Reading a nanobody edit by edit against a YqgE/AlgH family protein

The target is a YqgE/AlgH family protein from a Verrucomicrobiota bacterium, and the binder is a nanobody, a single antibody domain that grips with three loops, CDR1 to CDR3. Every structure and every outcome described here was computed, not measured in a lab. Residues are numbered sequentially along each chain, not by an antibody scheme.

Target sequence: MSLLRSCSSPLALNEFNDLSLEEWQVAFNLTLVRLQGEEKFNVSGKLLLAHPSLKDPNFRRAILFISSHEENVGAFGVVINRPTHQKLADFVAEADLPGLAGVPVYEGGPVSSNELILMGFLGEGGGQPTRFQVPLSIPDAEEILREKRGFVRAFRGYAGWEAGQLEGELGQNAWLIREADAEFMGAEADPSLWLQFMKGQGPVYYLLALAPDDPSLN
Starting binder: QVQLQESGGGLVQAGGSLRLSCAASGTPFSILIMGWYRQAPGKEREFVATILGNVPKKYADSVKGRFTISRDNAKNTVYLQMNSLKPEDTAVYYCAVSESSTFSYEDDYDYWGQGTQVTVSS

Modelled complex:
């Protein structure tokens, strides 16, 4: 709940059939080669995809959008691929929702899970989203929808990292880092989106992603 | 209407500590972007620290390692723990809240508190 690194372990590679630590590192390094090659990671505005070995129920097969990341200060993000299939009006009285009643609600993470956070998905000319804003105020959310500049989603709770925590998890290969791809950010985000990303990374990651969570299965 | 109530300022000797508090209320959504600014006499208001949810987002270079921003989710209250205080920390400290998010922490805050005086004697 409170500490992502305490509930996840890339070192749990033995939960996947027969892949060595080196094979996991090769797969992760292929992903890193597709990044800018920066020696330290600042992931503000990017996606973190849970490595297939991450078994923490809060984050297994999760895709997070990272709103803020400052080295040795902290990081803040939301899980984008866990829909509740409810609308904002199911949680907040309509009198407080000027034009937002139909906004879909997602599970955003374990911190403050009784709180609601709005996120904007904005595109040029109303096209596929290329900019993302979280958290988002009610007036700004209403304006996005009224002006048809994009769409809005709501999240219950969020993910938070203390100073050094996310950097440590990145060094332990807990997360794959991706640009916030407008093609995937514009689609209905659900649990299958994670597998689609893994398939797109190539056959090694796809194989890892298909491995069962129970190590007694093959 | 967001309402802000600051407290915790005062007089302290150099090397000492103070803890500022700011309670926020008046919205059905969480107030996730909160921060502290300060203004010394005759100077422009300057950024001190900001927090996103209960996660510190950024500190001014002049306070890193000495000041800690935190938030009590149960009380919707942001704190600034100020340690190893120096005479140059003397200022009126303001709590600030934004209803809108950007990736920039230096941008528009919608609501400001009245300020609390911190005086650090040498």
């Amino acid at each position: 709940m409170s500490l992502l690194r305490s509930c996840s372990s890339p070192l749990a590679l033995n939960e996947f059939n027969d892949l060595s630590l080196e094979e996991w590192q090769v797969a992760f390094n292929l992903t890193l080669v597709r990044l800018q090659g920066e020696e330290k990671f600042n992931v503000s505005g990017k996606l973190l995809l849970a490595h297939p070995s991450l078994k923490d129920p809060n984050f297994r097969r999760a895709i997070l959008f990272i709103s803020s990341h400052e080295e040795n200060v902290g990081a803040f993000g939301v899980v984008i691929n866990r829909p509740t299939h409810q609308k904002l009006a199911d949680f907040v009285a309509e009198a407080d929702l000027p034009g937002l009643a139909g906004v879909p609600v997602y599970e955003g993470g374990p911190v403050s899970s009784n709180e609601l956070i709005l996120m904007g998905f904005l595109g040029e000319g109303g096209g596929q989203p290329t900019r993302f804003q979280v958290p988002l105020s009610i007036p700004d959310a209403e304006e996005i929808l009224r002006e048809k500049r994009g769409f809005v989603r709501a999240f219950r709770g969020y993910a938070g990292w203390e100073a050094g925590q996310l950097e440590g998890e990145l060094g332990q290969n807990a997360w794959l880092i991706r640009e916030a791809d407008a093609e995937f950010m514009g689609a209905e985000a659900d649990p299958s989106l994670w597998l689609q990303f893994m398939k797109g990374q190539g056959p090694v990651y796809y194989l890892l992603a298909l491995a069962p969570d129970d190590p007694s299965l093959n | 209407q967001v309402q802000l109530q600051e407290s915790g300022g005062g007089l302290v000797q150099a090397g000492g500590s103070l803890r500022l508090s700011c309670a926020a209320s008046g919205t059905p959504f969480s107030i996730l972007i909160m921060g502290w600014y300060r203004q010394a006499p005759g100077k422009e208001r300057e950024f001190v620290a900001t927090i996103l949810g209960n996660v510190p987002k950024k500190y001014a270079d002049s306070v890193k390692g000495r000041f800690t921003i935190s938030r009590d989710n149960a009380k919707n209250t942001v704190y600034l723990q100020m340690n190893s205080l120096k005479p140059e920390d003397t200022a009126v400290y303001y709590c600030a809240v934004s209803e809108s998010s950007t990736f920039s922490y230096e941008d528009d805050y919608d609501y400001w508190g009245q300020g609390t005086q911190v005086t650090v004697s040498s």

In the starting model, all three loops touch the target. In CDR1, the binder's Phe29 sits among the target's Leu88, Leu116, Leu118 and Ile138, while Leu32 and Ile33 rest on Pro135. In CDR2, Leu52 covers the target's Phe76 and Pro135, Asn54 hydrogen-bonds to Tyr158, and Val55 nestles against Gly74, Ala75 and Gly160. In CDR3, Glu99 and Ser101 pair backbone to backbone with the target's Ser137 and Pro135, and Phe103 lies against Phe65, Ser67 and Phe132. This design is the first current lead, and each mutant is compared with whichever design holds that place.

What's the binding outcome of Y59R/S101L, one edit in CDR2 and one in CDR3?
Prediction: a large reduction. In the current lead, Tyr59 rests on the target's Val73, and Ser101 shares a backbone-to-backbone hydrogen bond with Pro135. For the mutant, the model finds no placement it can trust. Arginine's charge probably suits a greasy valine poorly, but the two edits came together, so neither can be blamed alone. The lead stays.

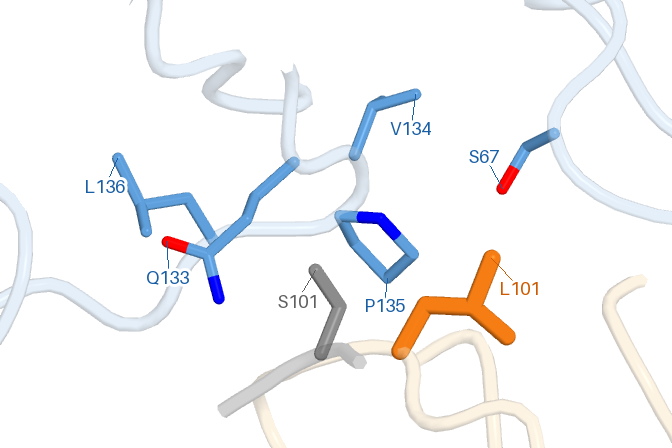
S101L in close-up, with the old side chain gray, the new one orange, and the target's Ser67, Gln133, Val134, Pro135 and Leu136 blue. The close-ups each come from a single predicted structure, whose polar contacts are dashed; the text counts only contacts that most of the models share.

What's P56Y, in CDR2, likely to do to binding?
Prediction: likely diminish it, by a lot. Pro56 only grazes the target's Val73 and Gly74, and with tyrosine there the model no longer settles on a reliable pose. The likeliest reason is size: a large aromatic side chain may not fit where a compact proline did. The lead is unchanged.

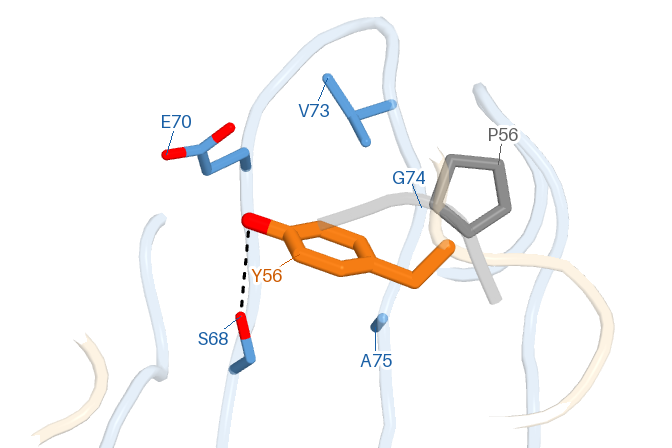
P56Y in close-up, near the target's Ser68, Glu70, Val73, Gly74 and Ala75.

Is the N54W/P56L variant, with both edits in CDR2, worse at binding than the current lead?
Prediction: yes, far worse. Asn54 hydrogen-bonds to the target's Tyr158 through both its backbone and its side chain, while Pro56 makes only light contact with Val73 and Gly74. No dependable pose emerges for the mutant. Tryptophan lacks asparagine's amide and is much bulkier, which may hurt, though the pair leaves each edit's share unknown. The lead stays.

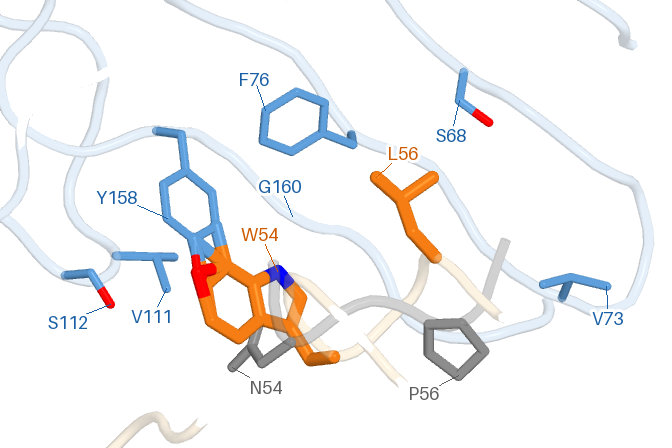
N54W and P56L in close-up, near target residues including Val73, Phe76, Val111, Tyr158 and Gly160.

What's the binding outcome of I33F/G53K, which pairs a CDR1 edit with a CDR2 edit?
Prediction: a large reduction. Ile33 rests on the target's Pro135, and Gly53 passes close to Phe76 and Tyr158 with no side chain of its own. The model can't place the mutant with confidence. Both edits add bulk, so crowding is a fair guess, but this pair can't say which one matters. The lead stays.

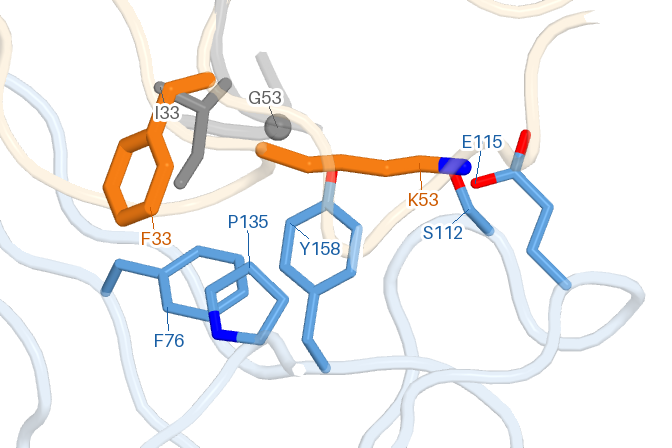
I33F and G53K, with the mutant laid onto the earlier design's pose, near the target's Phe76, Ser112, Glu115, Pro135 and Tyr158.

What's L52Y, in CDR2, likely to do to binding?
Prediction: likely nothing much; the two designs come out about level. Tyr52 keeps Leu52's contacts with the target's Phe76 and Pro135, and its side chain adds hydrogen bonds to Ser67 and to the backbone of Val134. Elsewhere, Val55 trades Gly74 and Ala75 for Trp161 and Glu162, and Glu99 loses its backbone pairing with Ser137. The gains and losses may roughly cancel. The edit is not carried forward.

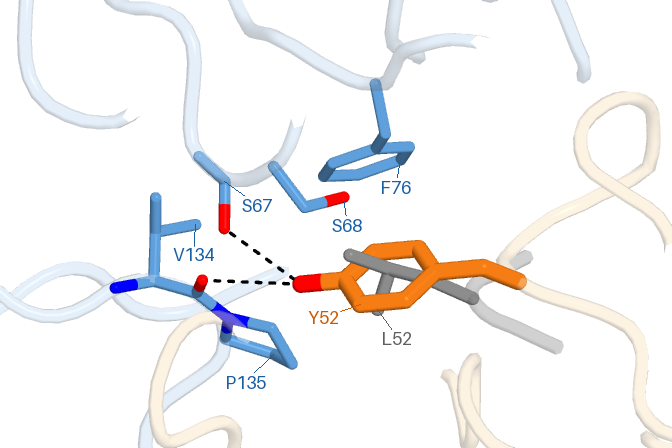
L52Y in close-up, near the target's Ser67, Ser68, Phe76, Val134 and Pro135.

Is the L52I variant worse at binding than the current lead?
Prediction: no, it's better. Ile52 still rests on the target's Phe76 but gives up Pro135, and Leu32 loses Pro135 too. Val55 again moves from Gly74 and Ala75 to Trp161 and Glu162, while Pro56 picks up Gly74. Leucine and isoleucine are equally greasy and differ only in shape, and these contacts don't explain the gain. L52I is kept, and this mutant becomes the current lead.

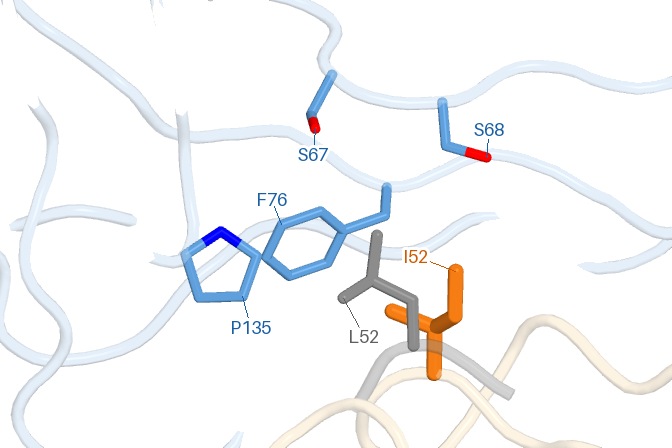
L52I in close-up, near the target's Ser67, Ser68, Phe76 and Pro135.

What's the binding outcome of G53V, in CDR2?
Prediction: a large reduction. Gly53 lies close to the target's Tyr158 with only light contact. Once valine is there, the model has no pose it trusts. The likely problem is room, since glycine has no side chain and valine adds a branched one. The lead stays.

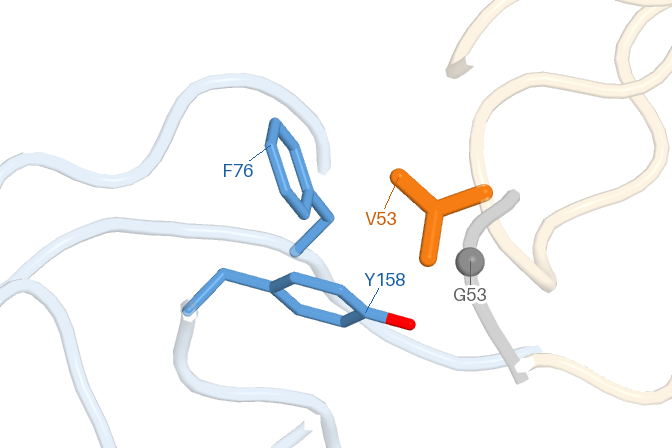
G53V in close-up, near the target's Phe76 and Tyr158.

What's G53M, at the same glycine, likely to do to binding?
Prediction: likely diminish it, again by a lot. Methionine is long and flexible where valine is short and branched, yet the modelled pose is lost just the same. That suggests the trouble is having a sizeable side chain here at all, not its particular shape. The lead is unchanged.

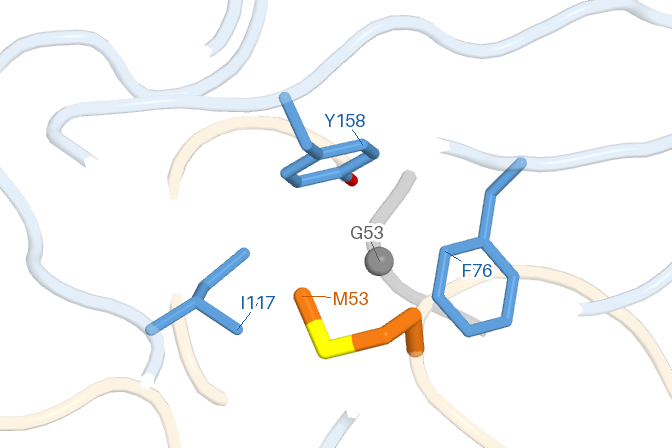
G53M in close-up, near the target's Phe76, Ile117 and Tyr158.

Is the I52N/N54I variant, with two CDR2 edits, worse at binding than the current lead?
Prediction: yes, far worse. Ile52 sits on the target's Phe76, and Asn54 hydrogen-bonds to Tyr158. The mutant puts a polar side chain at the greasy contact and a greasy one at the hydrogen-bonding position, a likely mismatch at both. No convincing pose results, and the shares of the two edits can't be separated. The lead stays.

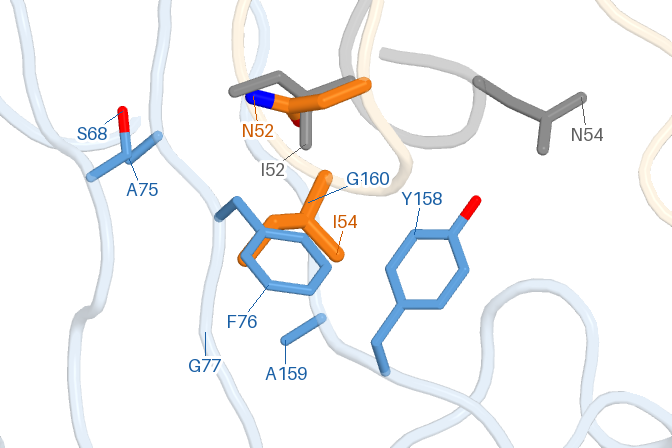
I52N and N54I, with the mutant laid onto the earlier design's pose, near target residues including Ala75, Phe76, Tyr158 and Gly160.

What's the binding outcome of L32I/K58S, one edit in CDR1 and one in CDR2?
Prediction: an improvement. Ile32 keeps Leu32's contacts with the target's Phe76 and Ile117 but swaps Tyr158 for Pro135. Lys58 had a salt bridge to Glu70 and touched Val73; Ser58 keeps only a hydrogen bond to Glu70. Other contacts disappear as well, including Ser30's backbone pairing with Leu116, so the contacts don't account for the gain, and the credit can't be split. Both edits are kept in the new current lead.

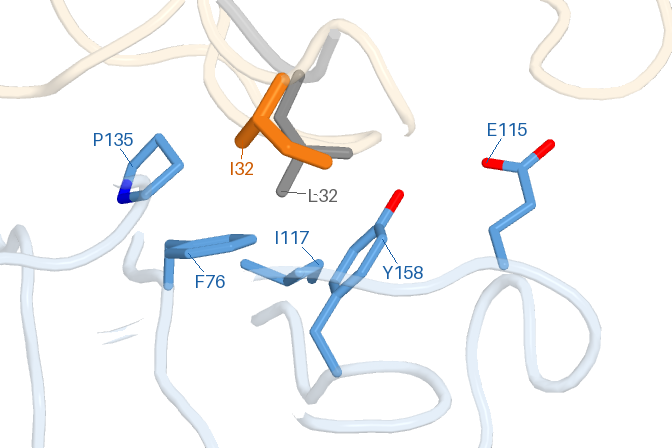
L32I in close-up, near the target's Phe76, Glu115, Ile117, Pro135 and Tyr158.

What's N54D, in CDR2, likely to do to binding?
Prediction: likely diminish it, by a lot. Asn54's backbone hydrogen bond to the target's Tyr158 is gone, and Asp54 only brushes Val111 and Tyr158. Ser101's side chain also loses its hydrogen bonds to the backbone of Val134 and Pro135, although Ser30 regains its pairing with Leu116. Aspartate is almost the same size as asparagine, so its negative charge is the likelier culprit. The lead stays.

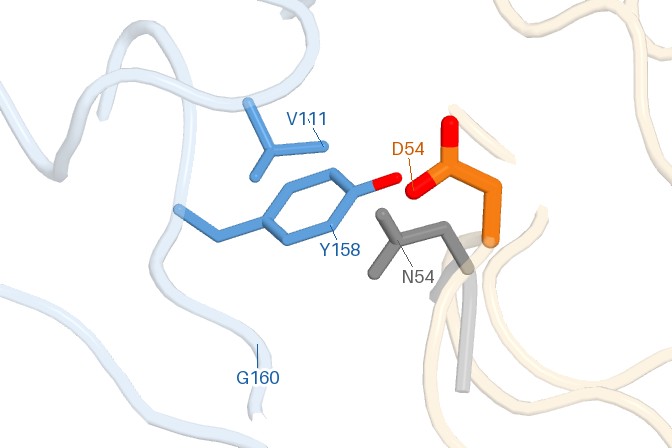
N54D in close-up, near the target's Val111, Tyr158 and Gly160.

Is the G53V variant, now built on the newer lead, worse at binding than that lead?
Prediction: yes, far worse. Gly53 here skims the target's Phe76 and Tyr158, and valine once more leaves the model without a trustworthy pose. The changes at positions 32 and 58 have not made the site tolerant, which again fits a lack of room. The lead is unchanged.

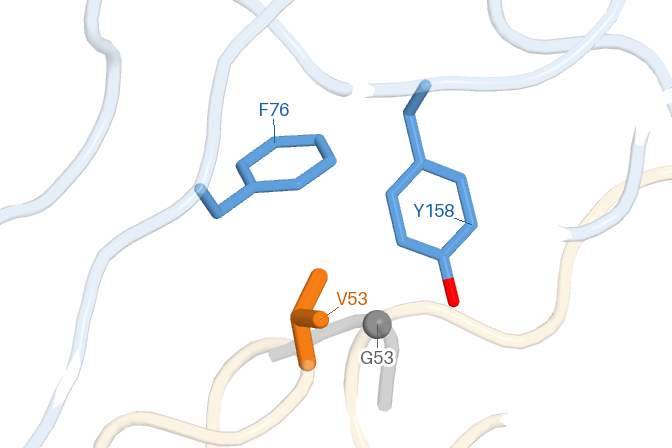
G53V on the newer lead, near the target's Phe76 and Tyr158.

What's the binding outcome of E106D, in CDR3?
Prediction: an improvement. Neither Glu106 nor Asp106 holds a lasting contact with the target, and both are negatively charged; aspartate is just shorter. The differences appear in CDR1, where Ile31 gains the target's Phe76, Glu115 and Ile117, while Phe29 loses Leu88 and Ile32 loses Phe76. Any benefit must be indirect, and the contacts don't show how it arises. E106D is kept, giving a new current lead.

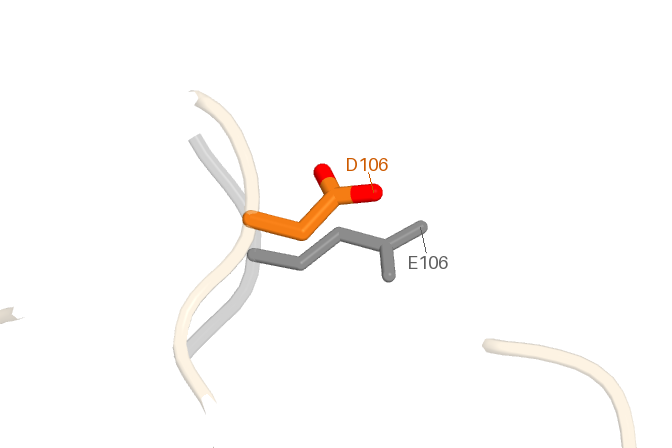
E106D in close-up, with no target residue near enough to be drawn.

What's D107S, the CDR3 neighbor, likely to do to binding?
Prediction: likely diminish it. Position 107 has no steady contact with the target before or after. Elsewhere, Ile31 loses the target's Phe76 and Glu115 and Val55 loses Phe76, while Ser30 gains Glu115 and Ser101 gains Pro135. Removing a negative charge may disturb the loop's own arrangement, but that is only a guess. The lead stays.

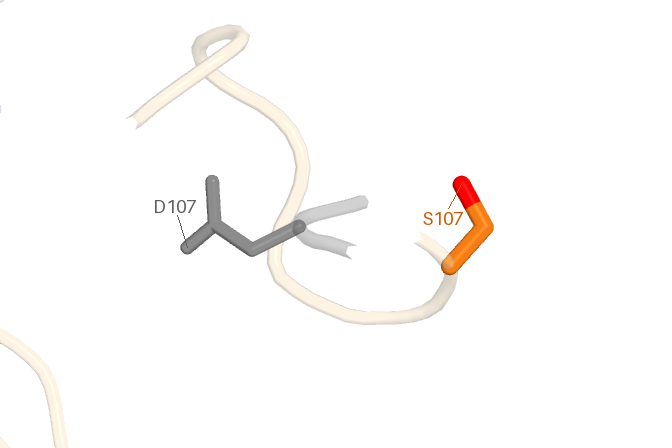
D107S, with the old binder laid onto the new pose and no target residue near enough to be drawn.

Is the E99S variant, in CDR3, worse at binding than the current lead?
Prediction: yes, worse. Glu99 lies against the target's Ser137 and pairs with it backbone to backbone; Ser99 merely grazes it. Ile31 also drops Phe76, Glu115 and Ile117, though Ile32 gains Pro135. Serine's shorter side chain probably covers less of the target here. The lead stays.

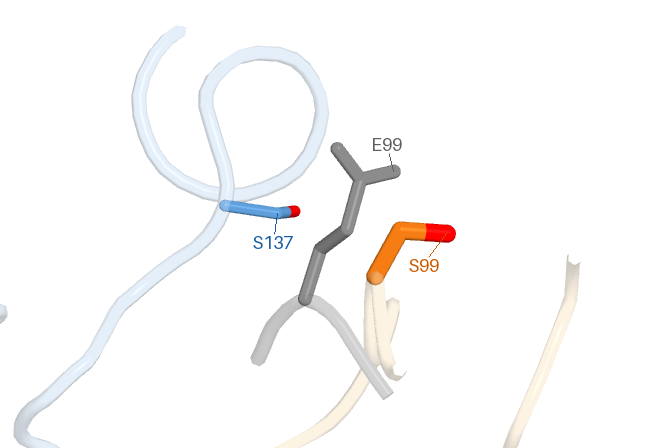
E99S in close-up, beside the target's Ser137.

What's the binding outcome of I31L, in CDR1?
Prediction: a large reduction. Ile31 touches the target's Phe76, Glu115, Ile117 and Tyr158, and Leu31 keeps no steady contact with any of them. Phe29 also lets go of Leu118, and Ser101's side chain loses its hydrogen bond to the backbone of Val134. Since the two residues match in size and greasiness, the position of the branch probably matters. The lead stays.

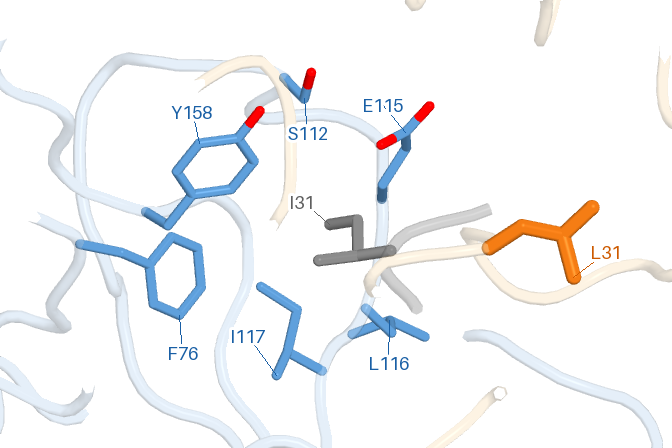
I31L in close-up, near the target's Phe76, Ser112, Glu115, Leu116, Ile117 and Tyr158.

The best design overall is therefore the mutant that added E106D. It carries L32I, L52I, K58S and E106D, and is predicted to bind far better than the starting design.

Final binder: QVQLQESGGGLVQAGGSLRLSCAASGTPFSIIIMGWYRQAPGKEREFVATIIGNVPKSYADSVKGRFTISRDNAKNTVYLQMNSLKPEDTAVYYCAVSESSTFSYDDDYDYWGQGTQVTVSS

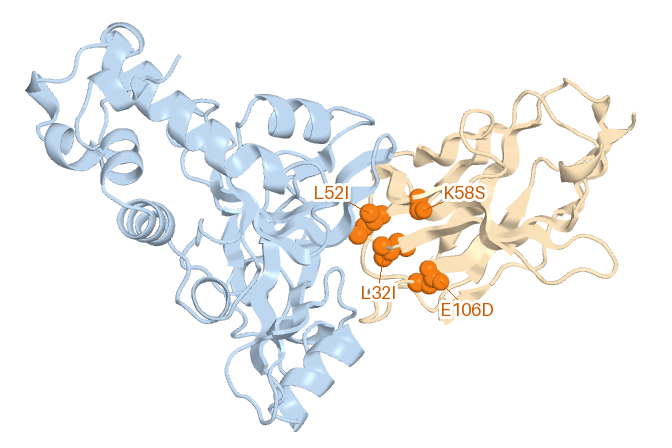
The whole final complex, with the target pale blue, the binder pale orange, and the side chains that differ from the start shown as orange spheres.

What does this target want from a binder? The predictions favor a greasy CDR1 and CDR2 surface over the target's Phe76, Ile117 and Pro135. Position 31 wants isoleucine; leucine, despite its similarity, is predicted to fail. Position 52 also favors isoleucine, with leucine and tyrosine about level behind it, while asparagine was tried only alongside another edit.

Around the target's Tyr158, keep Gly53 bare: valine and methionine each fail alone in the models. Keep Asn54 too. Aspartate fails there by itself, and tryptophan and isoleucine fail in pairs. Proline looks best left at 56, since tyrosine is predicted to fail alone and leucine fails in a pair.

In CDR3, Glu99 is favored beside the target's Ser137. Aspartate is favored at both 106 and 107, even though neither position holds the target, so a loop residue away from the interface still deserves care. Isoleucine at 32 and serine at 58 are favored only as a pair. The evidence on positions 33, 59 and 101 comes entirely from paired edits, so keeping Ile33, Tyr59 and Ser101 is the cautious choice, not a settled rule.